# Reshaping a minibinder against a Mesorhizobium DUF5666 protein

The binder covers a patch of strands and loops on the DUF5666 domain-containing protein from Mesorhizobium. Aromatic and proline rings offer a nonpolar surface there, with an asparagine to one side and a cluster of charged residues to the other.

Target sequence: MAREISIGDKVAILATAGKRIEDRVTLHIPTANFPYSIVDPKAKPGDKIRFEGEAVHVDEELDRVTVQVLGRVTVDAATVQMVAKYRRPRGTTPLHQKPI

Starting design, an 86-residue helical minibinder: SLKRELRRALDRYFRRFRSLVLSALRRGLISRPYADWAIGVFSDAVKNARRLIAKGNEAVTIDGLRDYYEYQTRDVRREIARRAAQ

In silico complex, binder last:
Amino acid sequence: MAREISIGDKVAILATAGKRIEDRVTLHIPTANFPYSIVDPKAKPGDKIRFEGEAVHVDEELDRVTVQVLGRVTVDAATVQMVAKYRRPRGTTPLHQKPI
Amino acid sequence: SLKRELRRALDRYFRRFRSLVLSALRRGLISRPYADWAIGVFSDAVKNARRLIAKGNEAVTIDGLRDYYEYQTRDVRREIARRAAQ
């Protein structure tokens, strides 16, 4: 049975480097609605760059996930790799929360 | 309508972003090649987003547009800071 992504899971996305200007490179993230960029002095067009981050929102109807990697980036869940499943501490109820 | 709201938000964010970049350029904080590149990237994103909005693509949302604008703005400000440290 395929693992489903839940809020709190550590996940990865794979971007493809695009055009360069000086130390910057454009990133093309599969199924993202927008292009991004980063400072990466060594990346060449076509290079694959992996980003890990936390899943912060899951849209089950559209099967899309928002990941905190470059800011919030939303992609199709099928393009995201599970890295580590979030696990609540066993037997823990939030009985000892710090005051604000 | 939602399409109109999305297009208006998109245009507003692009105008704000372009103003930020051109202002930084006028003040000598960034180079012309970087400014042209930054505006070009956002302009291409606007063109694509308008196409998706016209098709009724549900993945284009007000929150998504805001997230993108905030990322691009932060990235420009980070670049200004990097150049100032050189």

Every structure and binding outcome here is computed, and nothing has been measured.

In the starting model, the binder's helices 2 and 3 lie against target F34, P35 and Y36. The loop between those helices reaches target N33, while the far end of helix 3 forms salt bridges with target E22, D23 and R24. Each round makes substitutions in the baseline, the best design so far, and is judged against it.

## Round 1: P33A

P33A, in helix 2, leaves the prediction about level. The proline only grazes target I21, whereas alanine rests against it. That extra nonpolar contact brings no clear advantage, so the starting design remains the baseline.

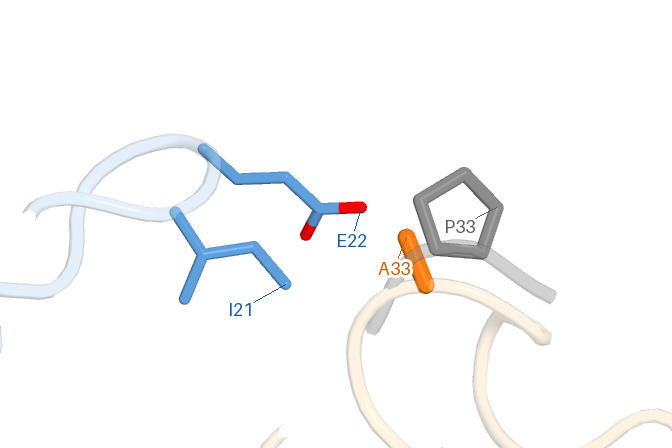
P33A is shown with the old side chain in gray, the new one in orange, and target I21 and E22 in blue. These views use one predicted model apiece and draw its polar contacts as dashes; the description keeps to bonds found in a majority of the models.

## Round 2: Y68H

With Y68H, in helix 3, the modelled interface deteriorates. Tyrosine lies across target F34, P35 and Y36 and hydrogen-bonds to the P35 backbone. Histidine keeps the bond but packs against F34 alone, suggesting that the smaller, more polar ring covers this patch less well. Elsewhere, binder N48 gains a hydrogen bond to the target N33 backbone, and binder R83 loses its salt bridge to target E22.

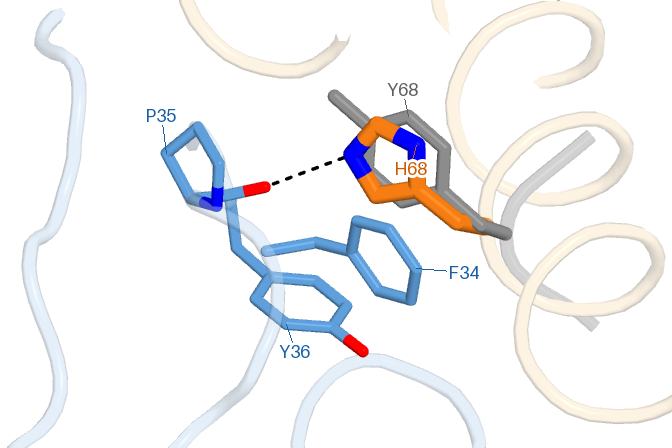
Y68H is shown beside target F34, P35 and Y36.

## Round 3: V41S

V41S, in helix 2, makes little difference to the calculation and is not kept. Both valine and serine merely brush target P35. Binder Y68 loses its hydrogen bond, binder R83 loses its salt bridge, and binder E58 approaches the like-charged target E61, all without evident net cost.

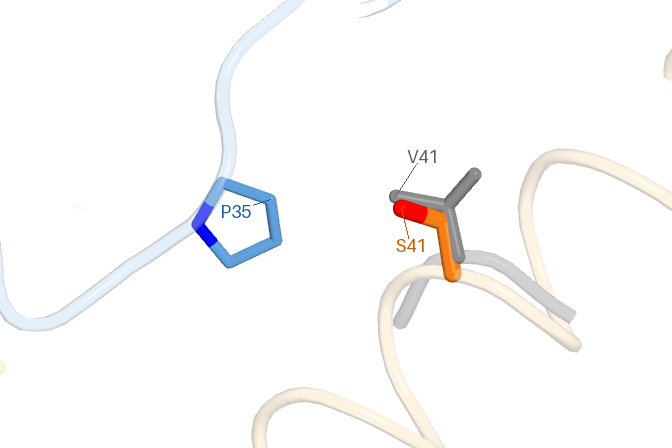
V41S is shown next to target P35.

## Round 4: Q72M and E79K

Together, Q72M and E79K in helix 3 are strongly disfavored by the calculation. In the baseline, binder Q72 skims target P35, and binder E79 pairs with target R24 while lying near the acidic target E22. The variant cannot be placed reliably, so its contacts are unknown. Reversing the charge beside R24 is a plausible cause, but this round cannot separate the substitutions.

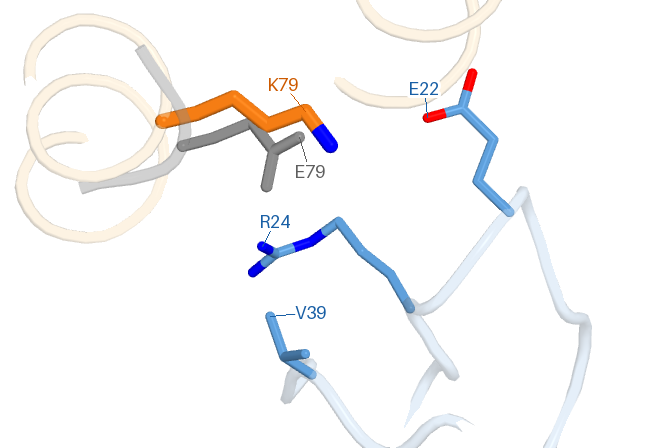
E79K is overlaid on the baseline pose near target E22, R24 and V39.

## Round 5: D75W

D75W, in helix 3, makes the design far less likely to bind, by the model. Aspartate forms a salt bridge with target R24, and with tryptophan no dependable binding arrangement emerges. A bulky neutral ring cannot replace the charge pairing and may also crowd the site.

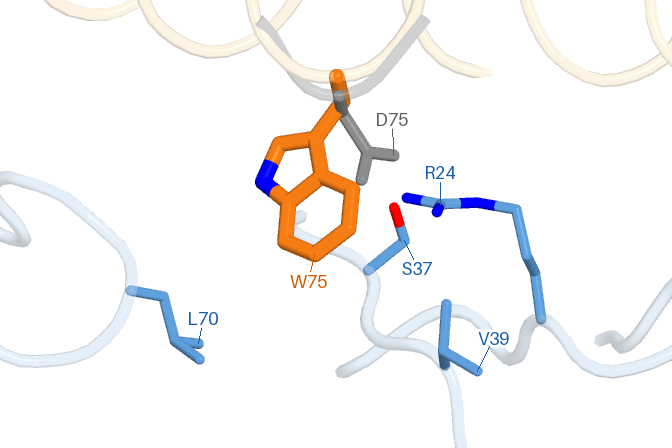
D75W is shown among target R24, S37, V39 and L70.

## Round 6: D67Y

D67Y, also in helix 3, comes out behind in the prediction. Both side chains lie against target R72, so the contacts do not explain the difference. An acid may simply suit the neighborhood of an arginine better.

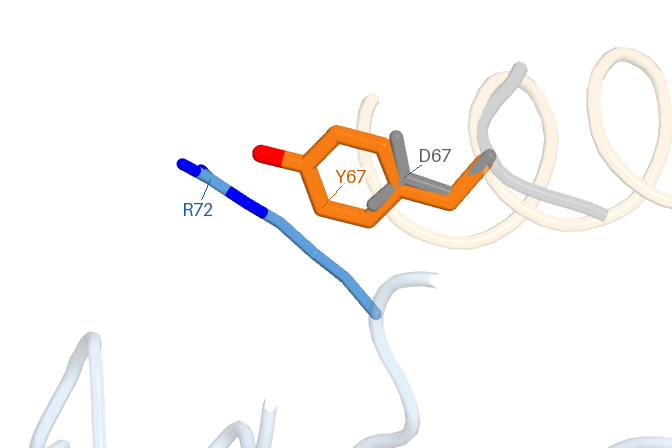
D67Y is shown beside target R72.

## Round 7: Y71R and Q72Y

The helix 3 pair Y71R and Q72Y is predicted to bind much more weakly. Binder Y71 nestles against target Y36 and L70 and hydrogen-bonds to the target S37 backbone, while binder Q72 hardly meets target P35. The variant's placement is uncertain. Putting a charge against nonpolar neighbors could be costly, as could the added bulk at position 72.

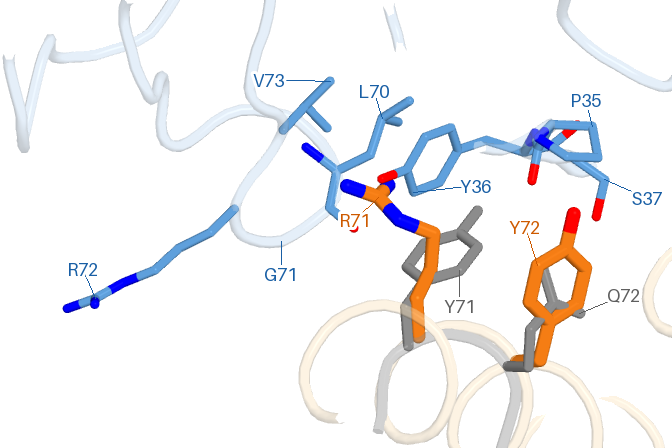
Y71R and Q72Y are overlaid on the baseline pose with target P35, Y36, S37 and L70 through V73.

## Round 8: P33W

P33W falls far behind in the prediction. Proline makes only glancing contact with target I21, and the tryptophan variant finds no convincing position on the target. Since alanine is tolerated here, the likely problem is the size of tryptophan rather than the loss of proline.

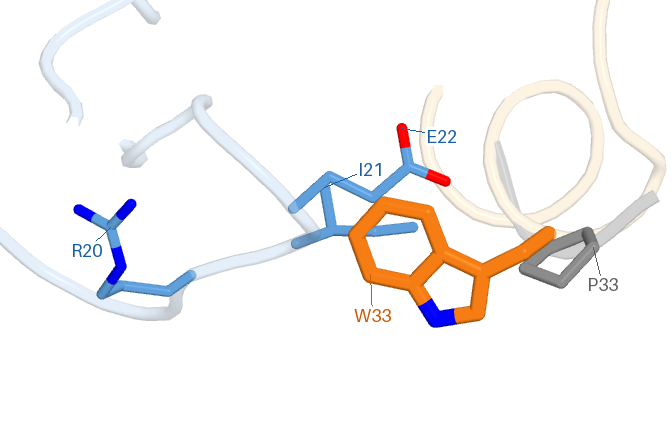
P33W is superimposed on the baseline pose beside target R20, I21 and E22.

## Round 9: A49I and E58D

Combining A49I in helix 2 with E58D in the following loop is heavily disfavored by the calculation. Binder A49 lightly touches target F34, and binder E58 leans on target L62. The variant yields no trustworthy contacts to compare. Branched isoleucine might fit poorly, or the shorter aspartate might fall short of L62, but neither effect is isolated.

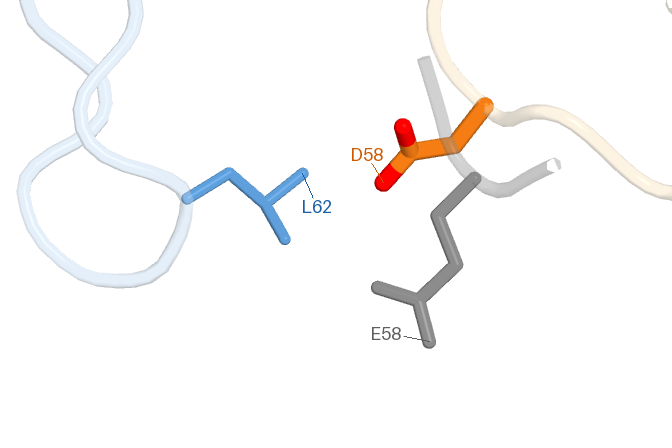
E58D is shown next to target L62.

## Round 10: Y34M and Y68W

With Y34M in helix 2 and Y68W in helix 3, the design is much less likely to bind, by the model. Binder Y34 rests on target R24, and binder Y68 spans target F34, P35 and Y36. The variant has no well-defined pose. It gives up one aromatic ring and enlarges another while removing its hydroxyl, and either substitution could be responsible.

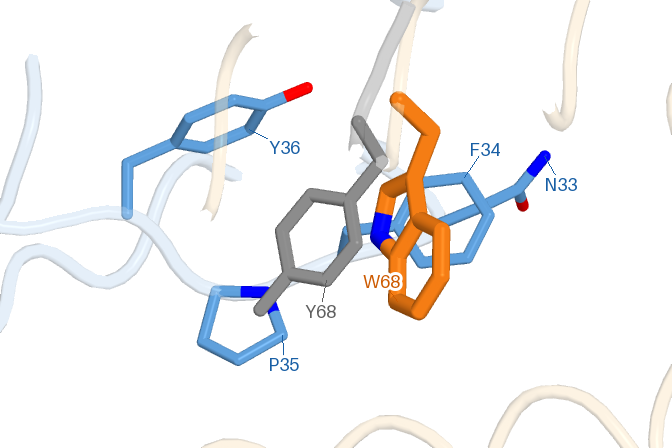
Y68W is overlaid on the baseline pose with target N33, F34, P35 and Y36.

## Round 11: E79K

On its own, E79K gives a design predicted to bind far more weakly. As in round 4, the model cannot settle on a placement, so Q72M is not needed for that loss. Lysine might look like a good partner for target E22, but glutamate's salt bridge with target R24 appears to matter more.

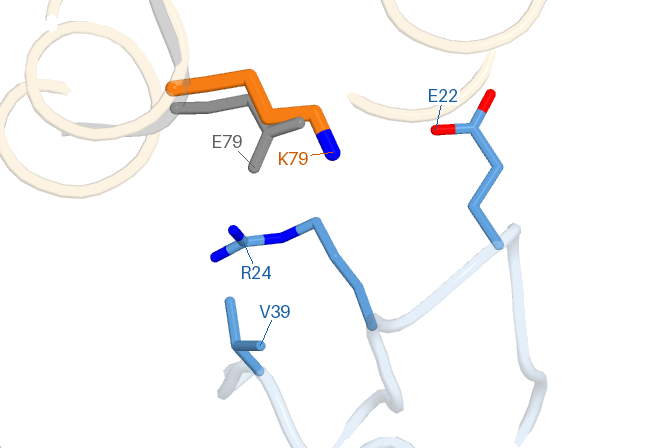
E79K alone is superimposed on the baseline pose near target E22, R24 and V39.

## Round 12: S19A and A59S

With S19A and A59S, the modelled interface improves greatly. Binder position 19, in helix 1, has no steady target contact before or after. In the loop, binder S59 preserves alanine's backbone hydrogen bond to target N33 and its packing against target R64, and its hydroxyl adds a bond to N33. Binder N48 also gains a bond to the N33 backbone.

This richer polar network is a plausible explanation, although helix-favoring alanine at position 19 could help by steadying the fold. Both substitutions enter the baseline.

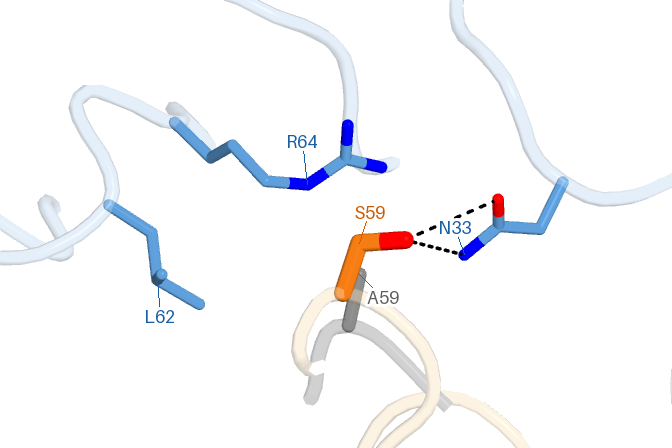
A59S is shown with target N33, L62 and R64.

## Round 13: R4P and S59A

R4P with the reversion S59A comes out behind the new baseline in the prediction. Alanine gives up the side-chain hydrogen bond to target N33, while binder R74 gains one to the target L70 backbone. Binder position 4 makes no lasting target contact either way, but proline may disturb helix 1. The result fits a useful role for S59 without proving it.

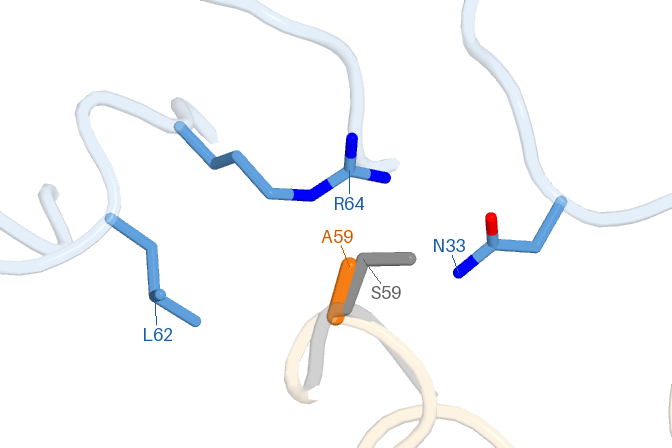
S59A is shown with target N33, L62 and R64.

## Round 14: W37F

W37F, in helix 2, is favored by the calculation. In the baseline, tryptophan contacts target I21 and S37. Phenylalanine keeps both and also reaches target R24, V25 and T26, so the smaller ring seems to seat better against the strand. Elsewhere, binder A45 picks up target F34, binder Y68 loses its packing on target P35, and binder E79 no longer sits close to target E22. W37F is carried forward.

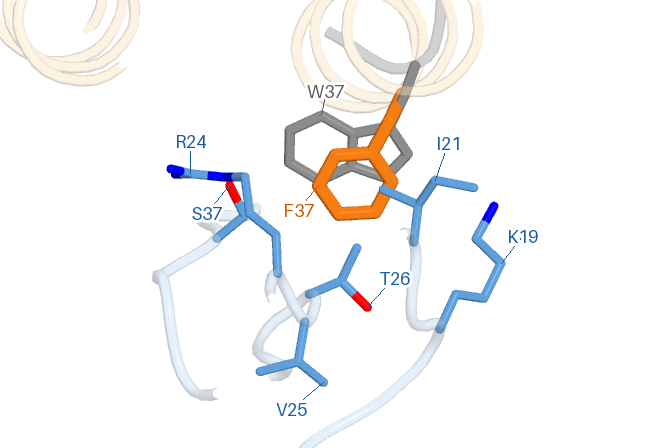
W37F is shown among target K19, I21, R24, V25, T26 and S37.

## Round 15: A45S

With A45S, in helix 2, the modelled interface deteriorates sharply. Alanine fits against target F34 and P35, whereas serine scarcely touches them. A hydroxyl is probably a poor match for these nonpolar rings, where it would shed water without gaining a good partner.

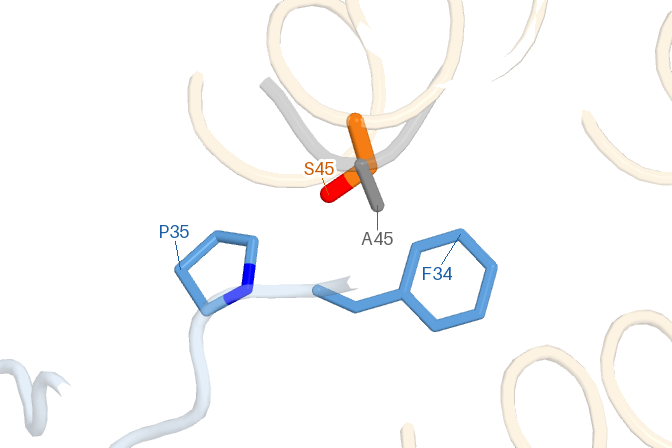
A45S is shown beside target F34 and P35.

## Round 16: Y68V

The Y68V variant is predicted to bind much more weakly. Valine retains contact with target F34 but loses target Y36 and the hydrogen bond to the target P35 backbone. Binder Q72 now bonds to that backbone and binder A49 meets F34, yet these gains do not compensate. Together with the histidine result, this suggests that the site needs tyrosine's reach.

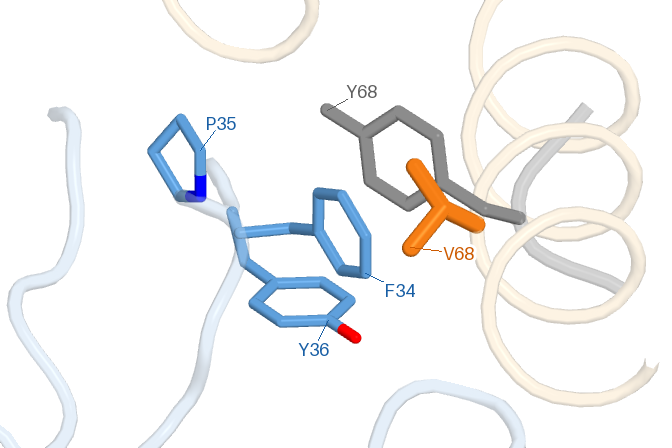
Y68V is shown with target F34, P35 and Y36.

## Round 17: A49N

A49N, in helix 2, makes the design more likely to bind, by the model. Alanine only skirts target F34. Asparagine presses against it and hydrogen-bonds to the target N33 backbone, although binder A45 loses its own F34 contact. The amide appears well suited to a spot where exposed backbone adjoins a nonpolar ring. A49N joins the baseline.

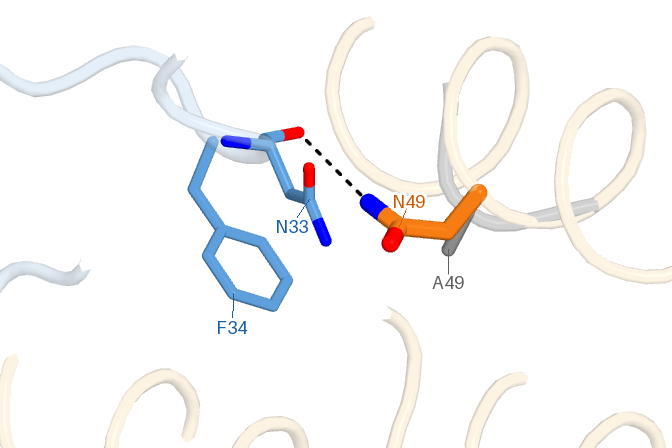
A49N is shown beside target N33 and F34.

## Round 18: A45L

A45L comes out far behind in the prediction. Leucine contacts both target F34 and P35, where alanine packs only against P35, and binder Y68 regains its P35 packing. However, binder F37 loses target R24 and V25, and binder N48 loses its bond to target N33. The larger side chain may wedge helix 2 out of position, gaining local contact at its neighbors' expense.

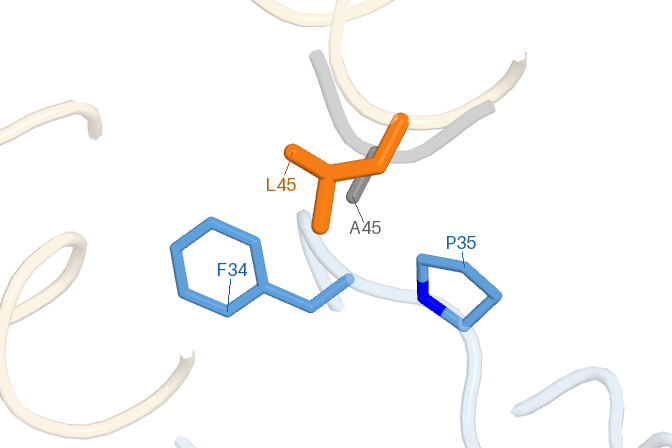
A45L is shown next to target F34 and P35.

## The resulting design

The best design is the round 17 baseline, carrying S19A, W37F, A49N and A59S. It comes out far ahead of the start in the prediction, with a confidently modelled interface.

Final sequence: SLKRELRRALDRYFRRFRALVLSALRRGLISRPYADFAIGVFSDAVKNNRRLIAKGNESVTIDGLRDYYEYQTRDVRREIARRAAQ

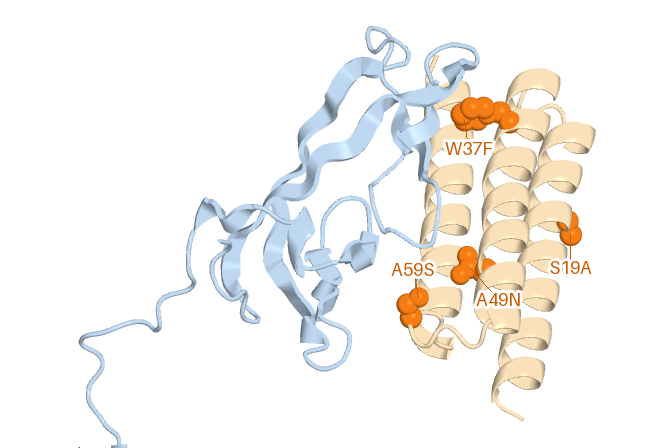
The final complex is shown with the target in pale blue, the binder in pale orange, and side chains that differ from the start as orange spheres.

## What this target wants from a binder

The predictions favor closely fitted nonpolar packing. Tyrosine at binder position 68 covers target F34 and Y36 while bonding to the P35 backbone, and it outperforms histidine and valine. Binder Y71 extends the packing to target L70, though it is never changed alone. Phenylalanine suits binder position 37 better than tryptophan, and position 45 calls for a small nonpolar side chain, with alanine well ahead of serine and leucine.

Around target N33, the calculations favor compact hydrogen-bonding side chains: binder N48, N49 and probably S59. At the charged end, they favor acids at binder positions 75 and 79 facing target R24, with binder R82 and R83 pairing with target D23 and E22.

By these predictions, the things to avoid are tryptophan at binder position 33 or 75, tyrosine at 67, a positive charge at 79, a shorter side chain at 68, and added bulk or polarity at 45.